# Fitting a nanobody to the helical face of a DHHA2 domain-containing protein

The surface this nanobody covers is a mostly helical patch, with hydrophobic side chains set among charged ones. It belongs to a tetrapod DHHA2 domain-containing protein, of which the sequence here may be just one domain. Every structure and every effect on binding described below is computed, and none is measured.

The target: MEEFLQRAKSKLNRSKRLEKVHVVIGHKSCDLDSLISAFTYAYFLDKVSPPGVLCLPVLNIPRTEFNYFTETRFILEELNISESFHIFRDEINLHQLNNEGKLSLTLVGSNVLASEDKTLESAVVKVINPVEQGDAGFEFRESLSSLVVKEILQEAPELITEQLAHLLRGER

The starting nanobody: QVQLVESGGGLVQAGGSLRLSCAASGSSSKINVMGWYRQAPGKQRELVAAIISDVLIIYADSVKGRFTLSRDNAKNTVYLQMNSLKPEDTAVYYCNVYSNTQYWGQGTQVTVSS

Predicted complex (target, then binder):
Amino acid sequence: MEEFLQRAKSKLNRSKRLEKVHVVIGHKSCDLDSLISAFTYAYFLDKVSPPGVLCLPVLNIPRTEFNYFTETRFILEELNISESFHIFRDEINLHQLNNEGKLSLTLVGSNVLASEDKTLESAVVKVINPVEQGDAGFEFRESLSSLVVKEILQEAPELITEQLAHLLRGER
Amino acid sequence: QVQLVESGGGLVQAGGSLRLSCAASGSSSKINVMGWYRQAPGKQRELVAAIISDVLIIYADSVKGRFTLSRDNAKNTVYLQMNSLKPEDTAVYYCNVYSNTQYWGQGTQVTVSS
């Protein structure tokens, strides 16, 4: 995970001309389930996408606003996901990428984009958001991470390594 | 190195039940994933059910409410209770285990007659 995030951020910062970018955008709440799910799905896309596609997760807030998420920041550091590897919404020009025809978006934890990003709806290729399971209780409720893990188990079960299993326990 | 012993397959009438088991042995490494996949003739192998880190149980949508996955940690054994079986459940069922690498069972045939 760490090497993936570091390489993705490095490619984003060094590239003067990006070819194709698939962004996995997390929920604005920056809750642990949403963030881990976005990181995990972007990692999966990196392994299964064609060569030449840059896959990266984006936290859907400005970097300075993350300072208020003290518990989430602490847990991510315990999980070895350093804040230096994060890409925040204000650190990537999604509108420019979309105008150049290079952007694909996956939404995690929301069905809709913020009002300032409505023009990016044409770039949305996937939405990962659980449907309420009715009255079955918490043991039958699918989490965001469960939806992501189901897709990985179906398409590339070898990616469920000890590290990913540990990240999923941290969500508990 | 992990060795997998599968059992419990066979022929059953529609609406019937079977219980599959898979015992993992031969390694002291922690087992992070245990589960079942199936493959029908002419189809791709598909997930049936898996347990991850003893915390998450994942089911394919086609088997939810009919199949139950459970694990005996003392024996490193996973069980698949298959109820309300349908002809479309006919397949070879493969045990899958991940520890330091991925291991597959040889498969057990499940045939559901109408």

Numbering runs sequentially along each chain, without an antibody numbering scheme. Every residue named here with a number above 130 is the target's, and the rest are the binder's.

In the starting model, the binder's CDR2 loop lies across the patch, with Ile58 against Ser146, Val149, Lys150 and Leu153. The framework contributes too: Tyr37 and Leu47 meet Leu153, while Asp61 and Lys64 form salt bridges with Lys150 and Glu142. Each trial makes one or two swaps in the parent, meaning the best design so far.

## CDR3 and CDR1

Is the Tyr98Arg variant predicted to bind less well than the parent? No, about as well. In CDR3, the tyrosine rests on the target's Thr161, whereas arginine lies against Glu158 and hydrogen-bonds to its backbone. One contact seems to be traded for another of similar worth, and the starting design remains the parent.

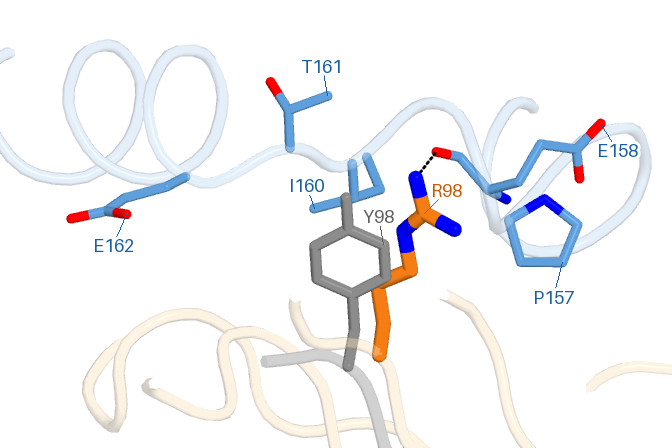
Tyr98Arg near Glu158 and Thr161, with the old side chain in gray, the new one in orange and the target's residues in blue. In every panel, a dashed line is a polar contact in that particular model; a bond that most other predictions lack is treated as absent in the text.

How does Val33Met stack up against the parent on predicted binding? It is roughly level. This CDR1 valine only grazes Ile160, and the longer methionine reaches Leu153. The binder's Ala50 also settles against Leu153, and Tyr98 against Ile160. The extra hydrophobic contact brings no clear benefit, so valine stays.

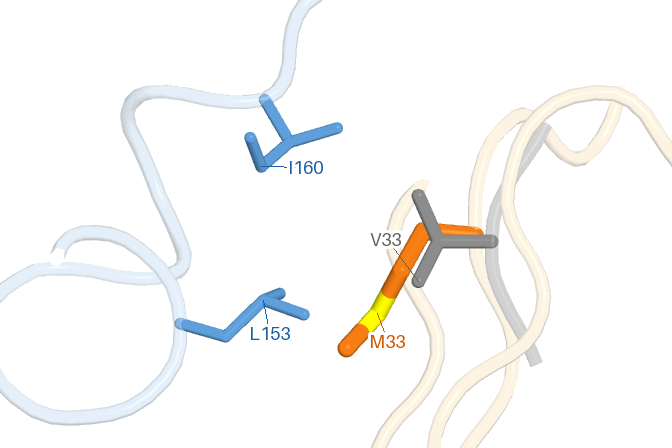
Val33Met with the target's Leu153 and Ile160.

## CDR2 and its neighbors

Does Lys30Arg/Ile52Tyr lose predicted affinity? Yes, a great deal, and it is dropped. In the parent, Lys30 of CDR1 sits near the like-charged Arg169, and Ile52 of CDR2 leans on Val149. The variant cannot be placed on the target with confidence. Arginine would preserve the repulsion and tyrosine may be too bulky, but neither swap can be blamed individually.

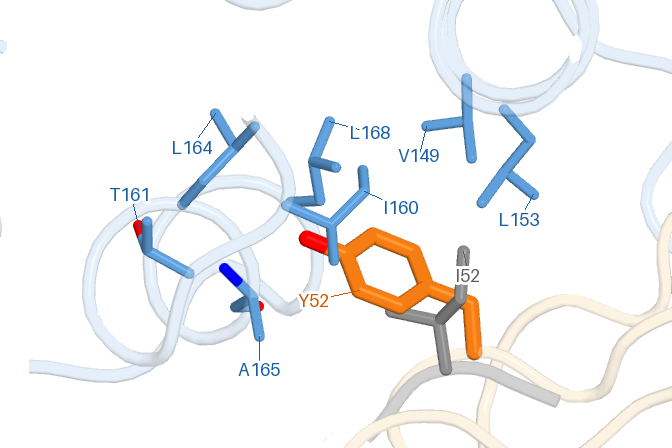
Ile52Tyr with target residues including Val149, Leu153, Ile160 and Ala165.

Is Asn32Leu/Ser53Asp expected to bind less well than the parent? No, it is expected to bind better, and it becomes the new parent. Asn32 in CDR1 hardly reaches Glu162 and Ala165, while leucine nestles against Thr161 and Glu162. In CDR2, Ser53 touches Arg169 and hydrogen-bonds to the backbone of Ala165; aspartate instead forms a salt bridge with Arg169. Closer packing and complementary charge are both plausible sources of the gain.

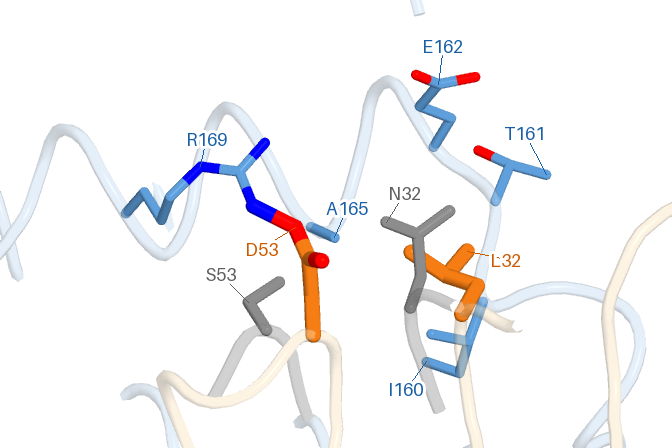
Asn32Leu and Ser53Asp with the target's Thr161, Glu162, Ala165 and Arg169.

Where does Ala50Trp stand against this parent on computed binding? Far behind, so alanine stays. At the start of CDR2, the alanine just brushes Leu153. Tryptophan presses on both Leu153 and Ile160, and the binder's Ile52 gains contact with Ala165. These additions do not explain the loss, though such a large ring may crowd the surfaces around it.

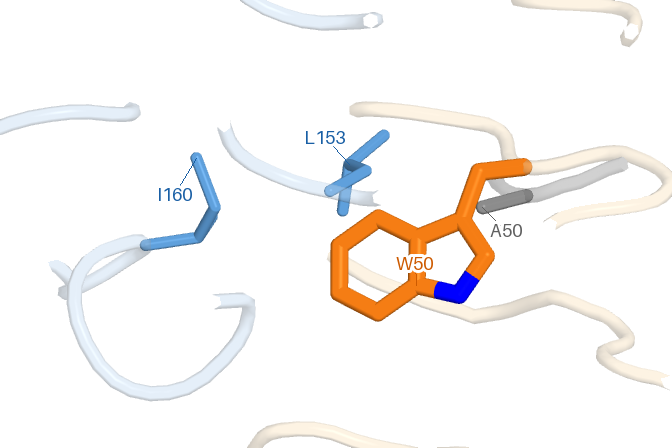
Ala50Trp with the target's Leu153 and Ile160.

Does Ile52Thr/Tyr59Trp give up predicted affinity? Yes, heavily, and it is discarded. In this parent, Ile52 rests on Ile160, and Tyr59, farther along CDR2, makes only glancing contact with Lys150. No reliable arrangement of the complex emerges for the variant. Threonine puts a hydroxyl at a hydrophobic contact and tryptophan adds bulk, and either could be responsible.

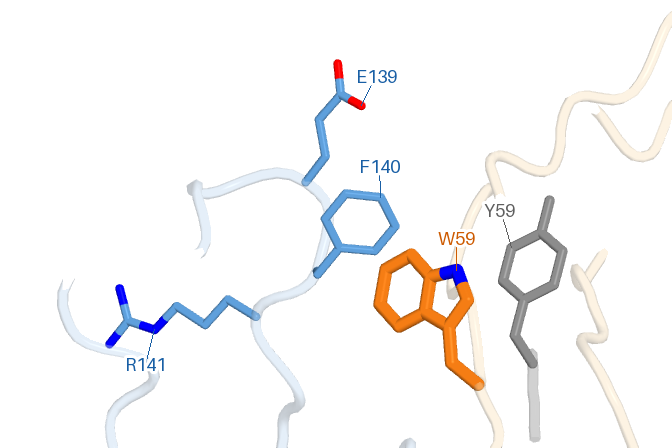
Tyr59Trp beside the target's Glu139, Phe140 and Arg141.

Is Asp53Ser/Gln102Ser modelled as binding less well than the parent? Yes, less well, and the parent is kept. Returning to serine removes the salt bridge to Arg169, leaving only faint contact with that residue and Ala165. In CDR3, Gln102 lies against Pro157 and Glu158, where the shorter serine holds no lasting contact. The result fits a useful role for Asp53, although the loss at 102 could also account for it.

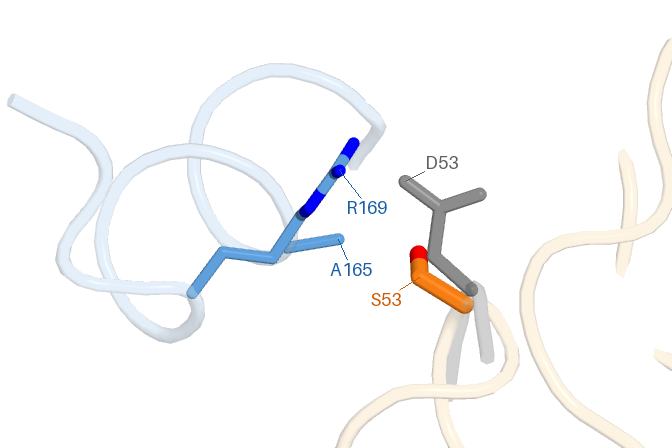
Asp53Ser with the target's Ala165 and Arg169.

How does Leu32Ile/Ile58Phe compare on predicted binding? It is about even, and neither swap is adopted. Isoleucine at 32 keeps Glu162 but lets go of Thr161. Phenylalanine at 58 covers the same residues as isoleucine: Ser146, Val149, Lys150 and Leu153. Nearby, the binder's Ile52 gains Leu153 and Leu56 loses Val149. In this setting, the site appears to accept an aromatic ring.

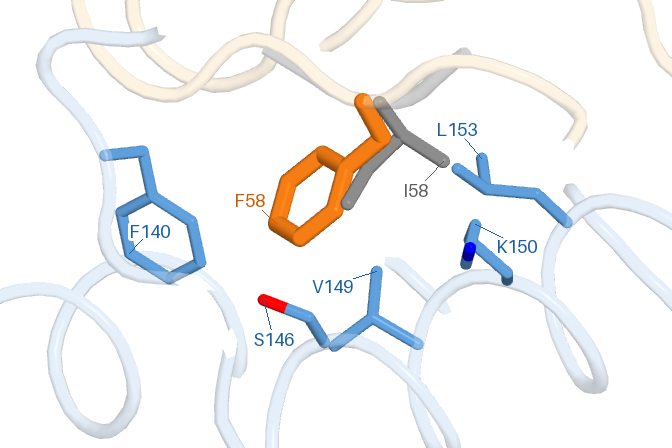
Ile58Phe with the target's Ser146, Val149, Lys150 and Leu153.

Does Asp53Gly/Ile58Lys lose affinity in the prediction? Yes, by a wide margin, so it is set aside. The model finds no dependable way to seat it. Glycine cannot make the salt bridge to Arg169, and lysine would bring a positive charge to the hydrophobic Val149 and Leu153, next to the target's own Lys150. Either swap could be damaging.

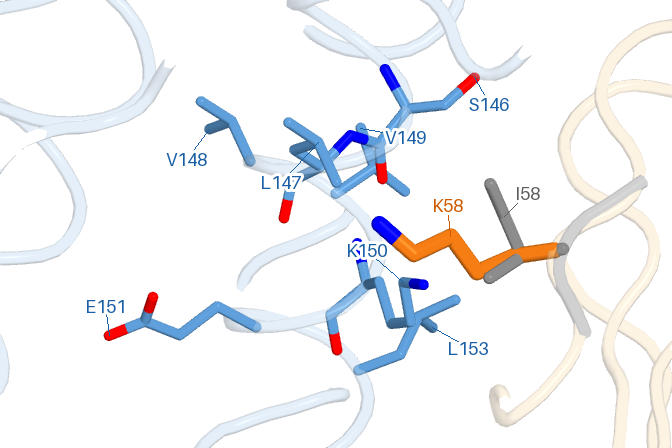
Ile58Lys, with the variant laid onto the earlier design's pose, near Ser146, Val149, Lys150 and Leu153.

Is Ile52Leu/Leu56Met predicted to bind less well than the parent? No, it binds better in the model, and both swaps are carried forward. Position 52 shifts its contact from Ile160 to Val149. At 56, leucine touches Val149, while the longer, flexible methionine also spreads over Ser145 and Ser146. Between them, the binder's Asp54 gains a salt bridge with Arg169, and Val55 meets Leu168. The pair seems to seat CDR2 more snugly, though their separate shares are unknown.

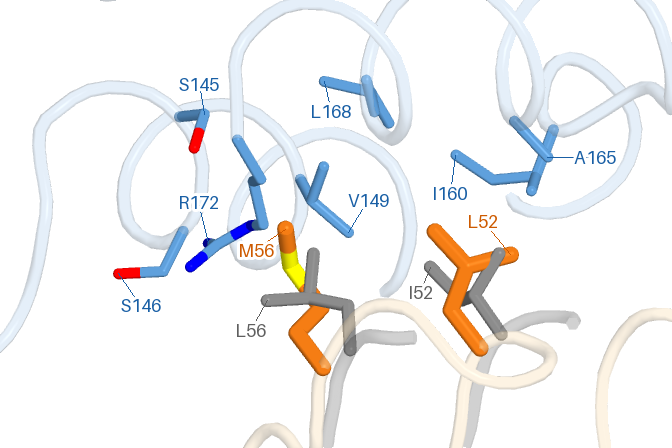
Ile52Leu and Leu56Met with target residues including Ser145, Ser146, Val149 and Ile160.

How does Met56Leu/Gln102Lys fare against the updated parent on predicted binding? It falls far behind and is dropped. Leucine keeps Ser146 and Val149 but no longer reaches Ser145. Gln102 rests on Pro157, whereas lysine lies against Glu158 and forms a salt bridge with it. A new charge pair evidently does not guarantee a gain. Losing methionine's reach or glutamine's fit may matter, but these modest contact changes do not readily explain so large a drop.

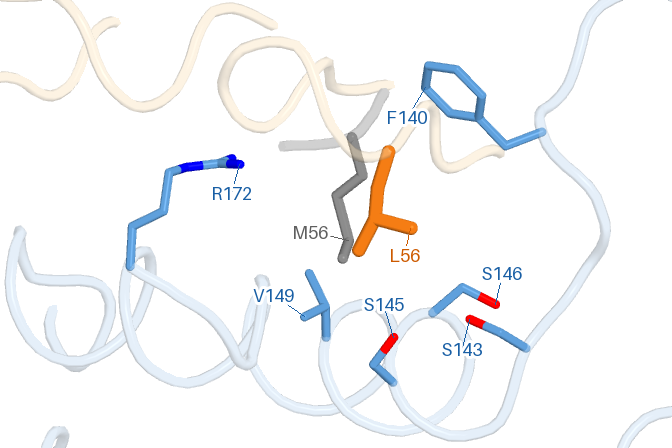
Met56Leu with target residues including Ser145, Ser146 and Val149.

Does Ile58Asp lose computed affinity? Yes, severely, and isoleucine stays. The parent's contacts with Ser146, Val149, Lys150 and Leu153 give way to a complex that cannot be modelled with confidence. Because this swap comes alone, the effect belongs to position 58. Lys150 might seem a good partner for an acid, but burying a carboxylate against valine and leucine probably costs more than that pairing could repay.

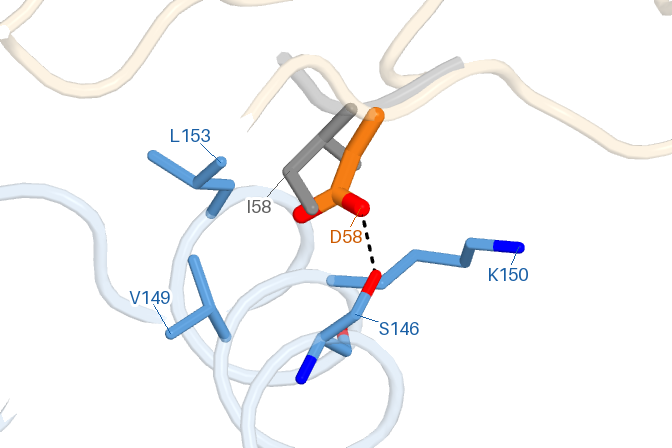
Ile58Asp with the target's Ser146, Val149, Lys150 and Leu153.

## The CDR2 and CDR3 sides of the patch

Is Tyr59Phe expected to bind less well than the parent? No, about equally well, and it is not adopted. Tyrosine skims Lys150, while phenylalanine leans on the target's Phe140, and the framework's Arg45 gains a backbone hydrogen bond to Gln154. The tyrosine hydroxyl appears dispensable.

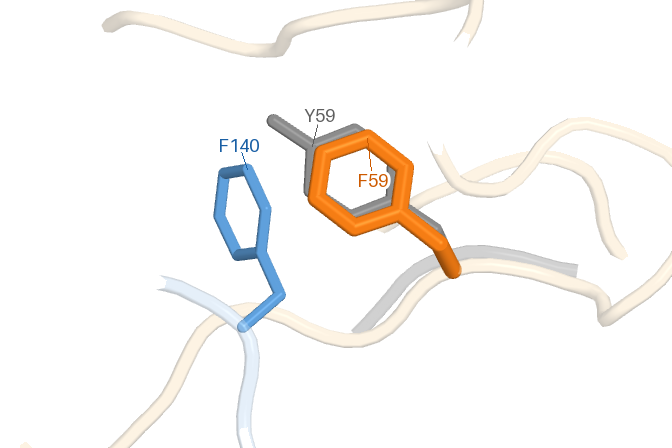
Tyr59Phe beside the target's Phe140.

How does Tyr98Phe stack up on predicted binding? It is roughly level, so the parent is unchanged. In this parent, Tyr98 has only slight contact with Glu158 and Ile160. Phenylalanine sits more firmly against Glu158, but the closer contact seems to be worth little.

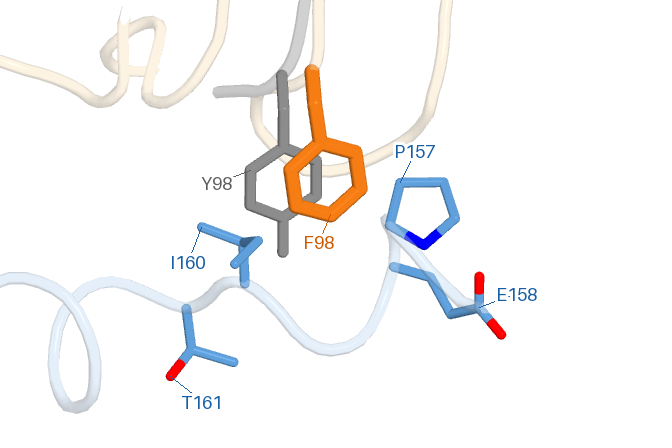
Tyr98Phe with the target's Pro157, Glu158, Ile160 and Thr161.

Does Val55Met/Ile58Phe lose predicted affinity? Yes, sharply, and it is discarded. Val55 in CDR2 rests on Leu168 and Arg169, whereas methionine scarcely meets Arg169. Phenylalanine keeps the usual contacts of position 58, but the binder's Leu47 loses Leu153, Met56 loses Ser145, and Asp54 loses its bridge to Arg169. The earlier tolerance of Phe58 casts suspicion on Met55. However, CDR2 has changed since then, and the ring may now fit less well.

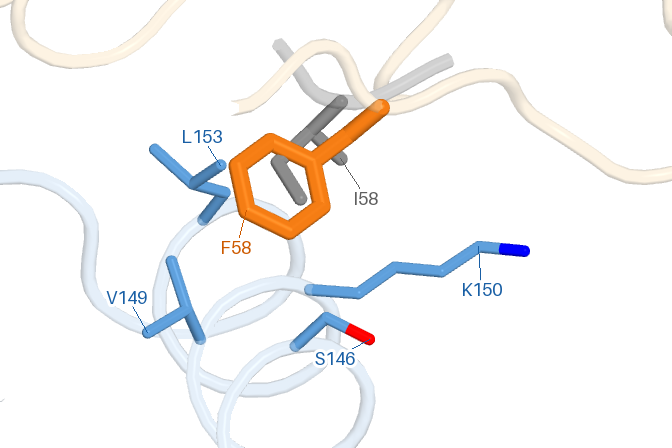
Ile58Phe with the target's Ser146, Val149, Lys150 and Leu153.

Is Tyr98Asn predicted to bind less well than the parent? No, it comes out better and takes over as parent. In place of tyrosine's slight contacts, asparagine hydrogen-bonds to the backbone of Ile160, and the binder's Gln102 gains a hydrogen bond to the backbone of Pro157. Arginine also reached the target's backbone, at Glu158 and in an earlier parent, without a gain. The advantage therefore probably lies in a short polar side chain meeting this particular loop at the right distance.

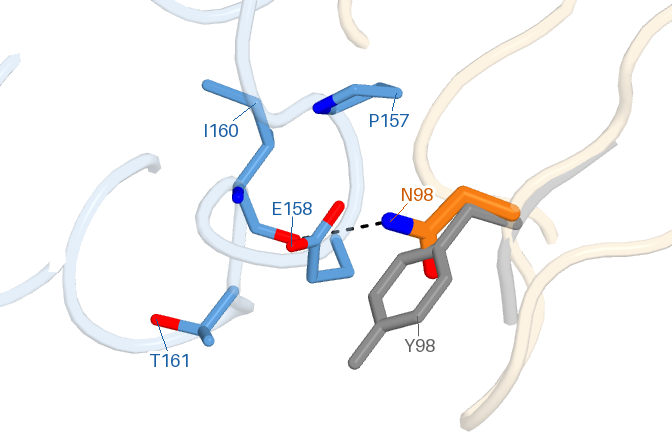
Tyr98Asn with the target's Pro157, Glu158, Ile160 and Thr161.

Where does Asp54Glu/Tyr59Phe stand on modelled binding? About level, and the parent is retained. Glutamate has the same charge as aspartate, yet it loses the bridge to Arg169 and finds no stable partner. Position 59 goes from grazing Lys150 to bonding with it through the backbone, and also rests on Phe140. Elsewhere, Leu52 gains contact with Val149 and Asp53 with Arg169, while Lys30 loses a salt bridge to Glu162, Leu32 loses Ile160, and Val55 loses Leu168. The gains and losses may cancel, and the Asp54 bridge does not appear essential.

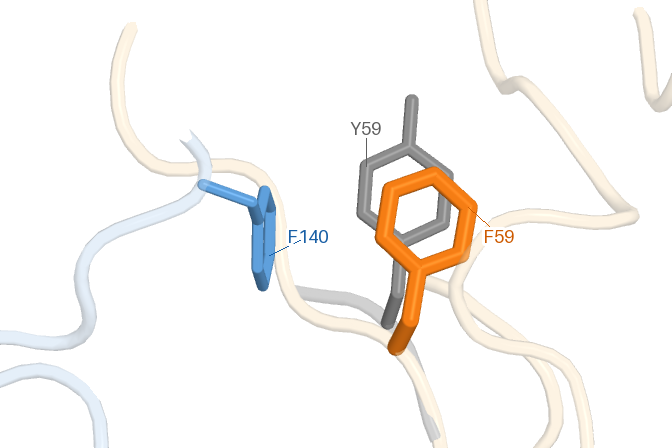
Tyr59Phe with the target's Phe140.

Does Ile58Val lose predicted affinity? No, it is essentially preserved, though isoleucine is kept. The smaller valine retains only Ser146, giving up Val149, Lys150 and Leu153, while the framework's Leu47 gains contact with Lys150. Set beside the aspartate result, this suggests that staying nonpolar matters more here than making every contact.

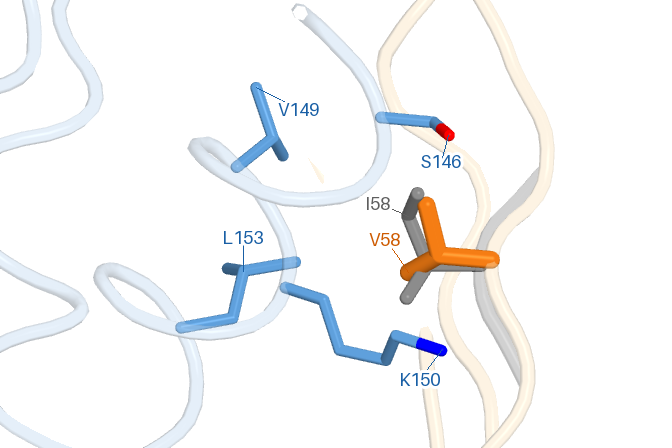
Ile58Val with the target's Ser146, Val149, Lys150 and Leu153.

## The whole interface

The best design overall carries Asn32Leu/Ile52Leu/Ser53Asp/Leu56Met/Tyr98Asn. It is predicted to bind far better than the starting nanobody, and its interface is modelled with confidence.

Its sequence: QVQLVESGGGLVQAGGSLRLSCAASGSSSKILVMGWYRQAPGKQRELVAAILDDVMIIYADSVKGRFTLSRDNAKNTVYLQMNSLKPEDTAVYYCNVNSNTQYWGQGTQVTVSS

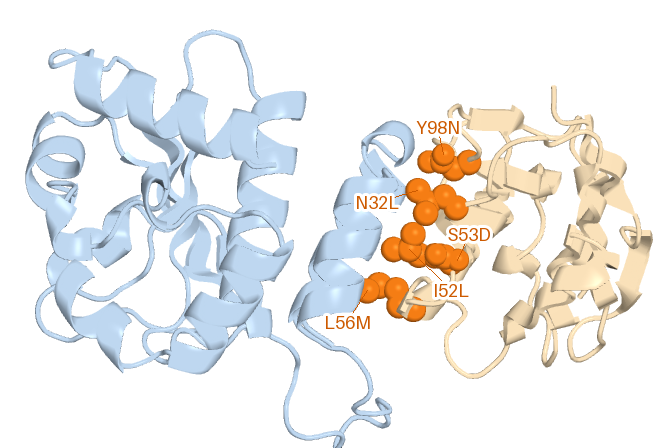
The whole final complex, with the target in pale blue, the binder in pale orange and the side chains that differ from the start as orange spheres.

So what does this target want from a binder? Over Val149 and Leu153, the predictions favor moderately sized hydrophobic side chains: isoleucine or valine at 58, and leucine at 52 together with methionine at 56, which extends to Ser145. The framework's Tyr37 and Leu47 also cover Leu153, and Asp61 and Lys64 pair with Lys150 and Glu142, though no trial tests these residues.

Near Arg169, the predictions favor aspartate at 53, with valine at 55 resting against Leu168 and Arg169. Along Ile160, Thr161 and Glu162, they favor leucine at 32. Support for these choices comes from paired swaps. The clearest single gain is asparagine at 98, which bonds to the backbone of Ile160 while Gln102 bonds to that of Pro157.

The predictions argue most directly against tryptophan at 50 and aspartate at 58. With less certainty, because each came with a second swap, they also discourage lysine at 58, tyrosine or threonine at 52, methionine at 55, tryptophan at 59, and replacing Asp53, Met56 or Gln102.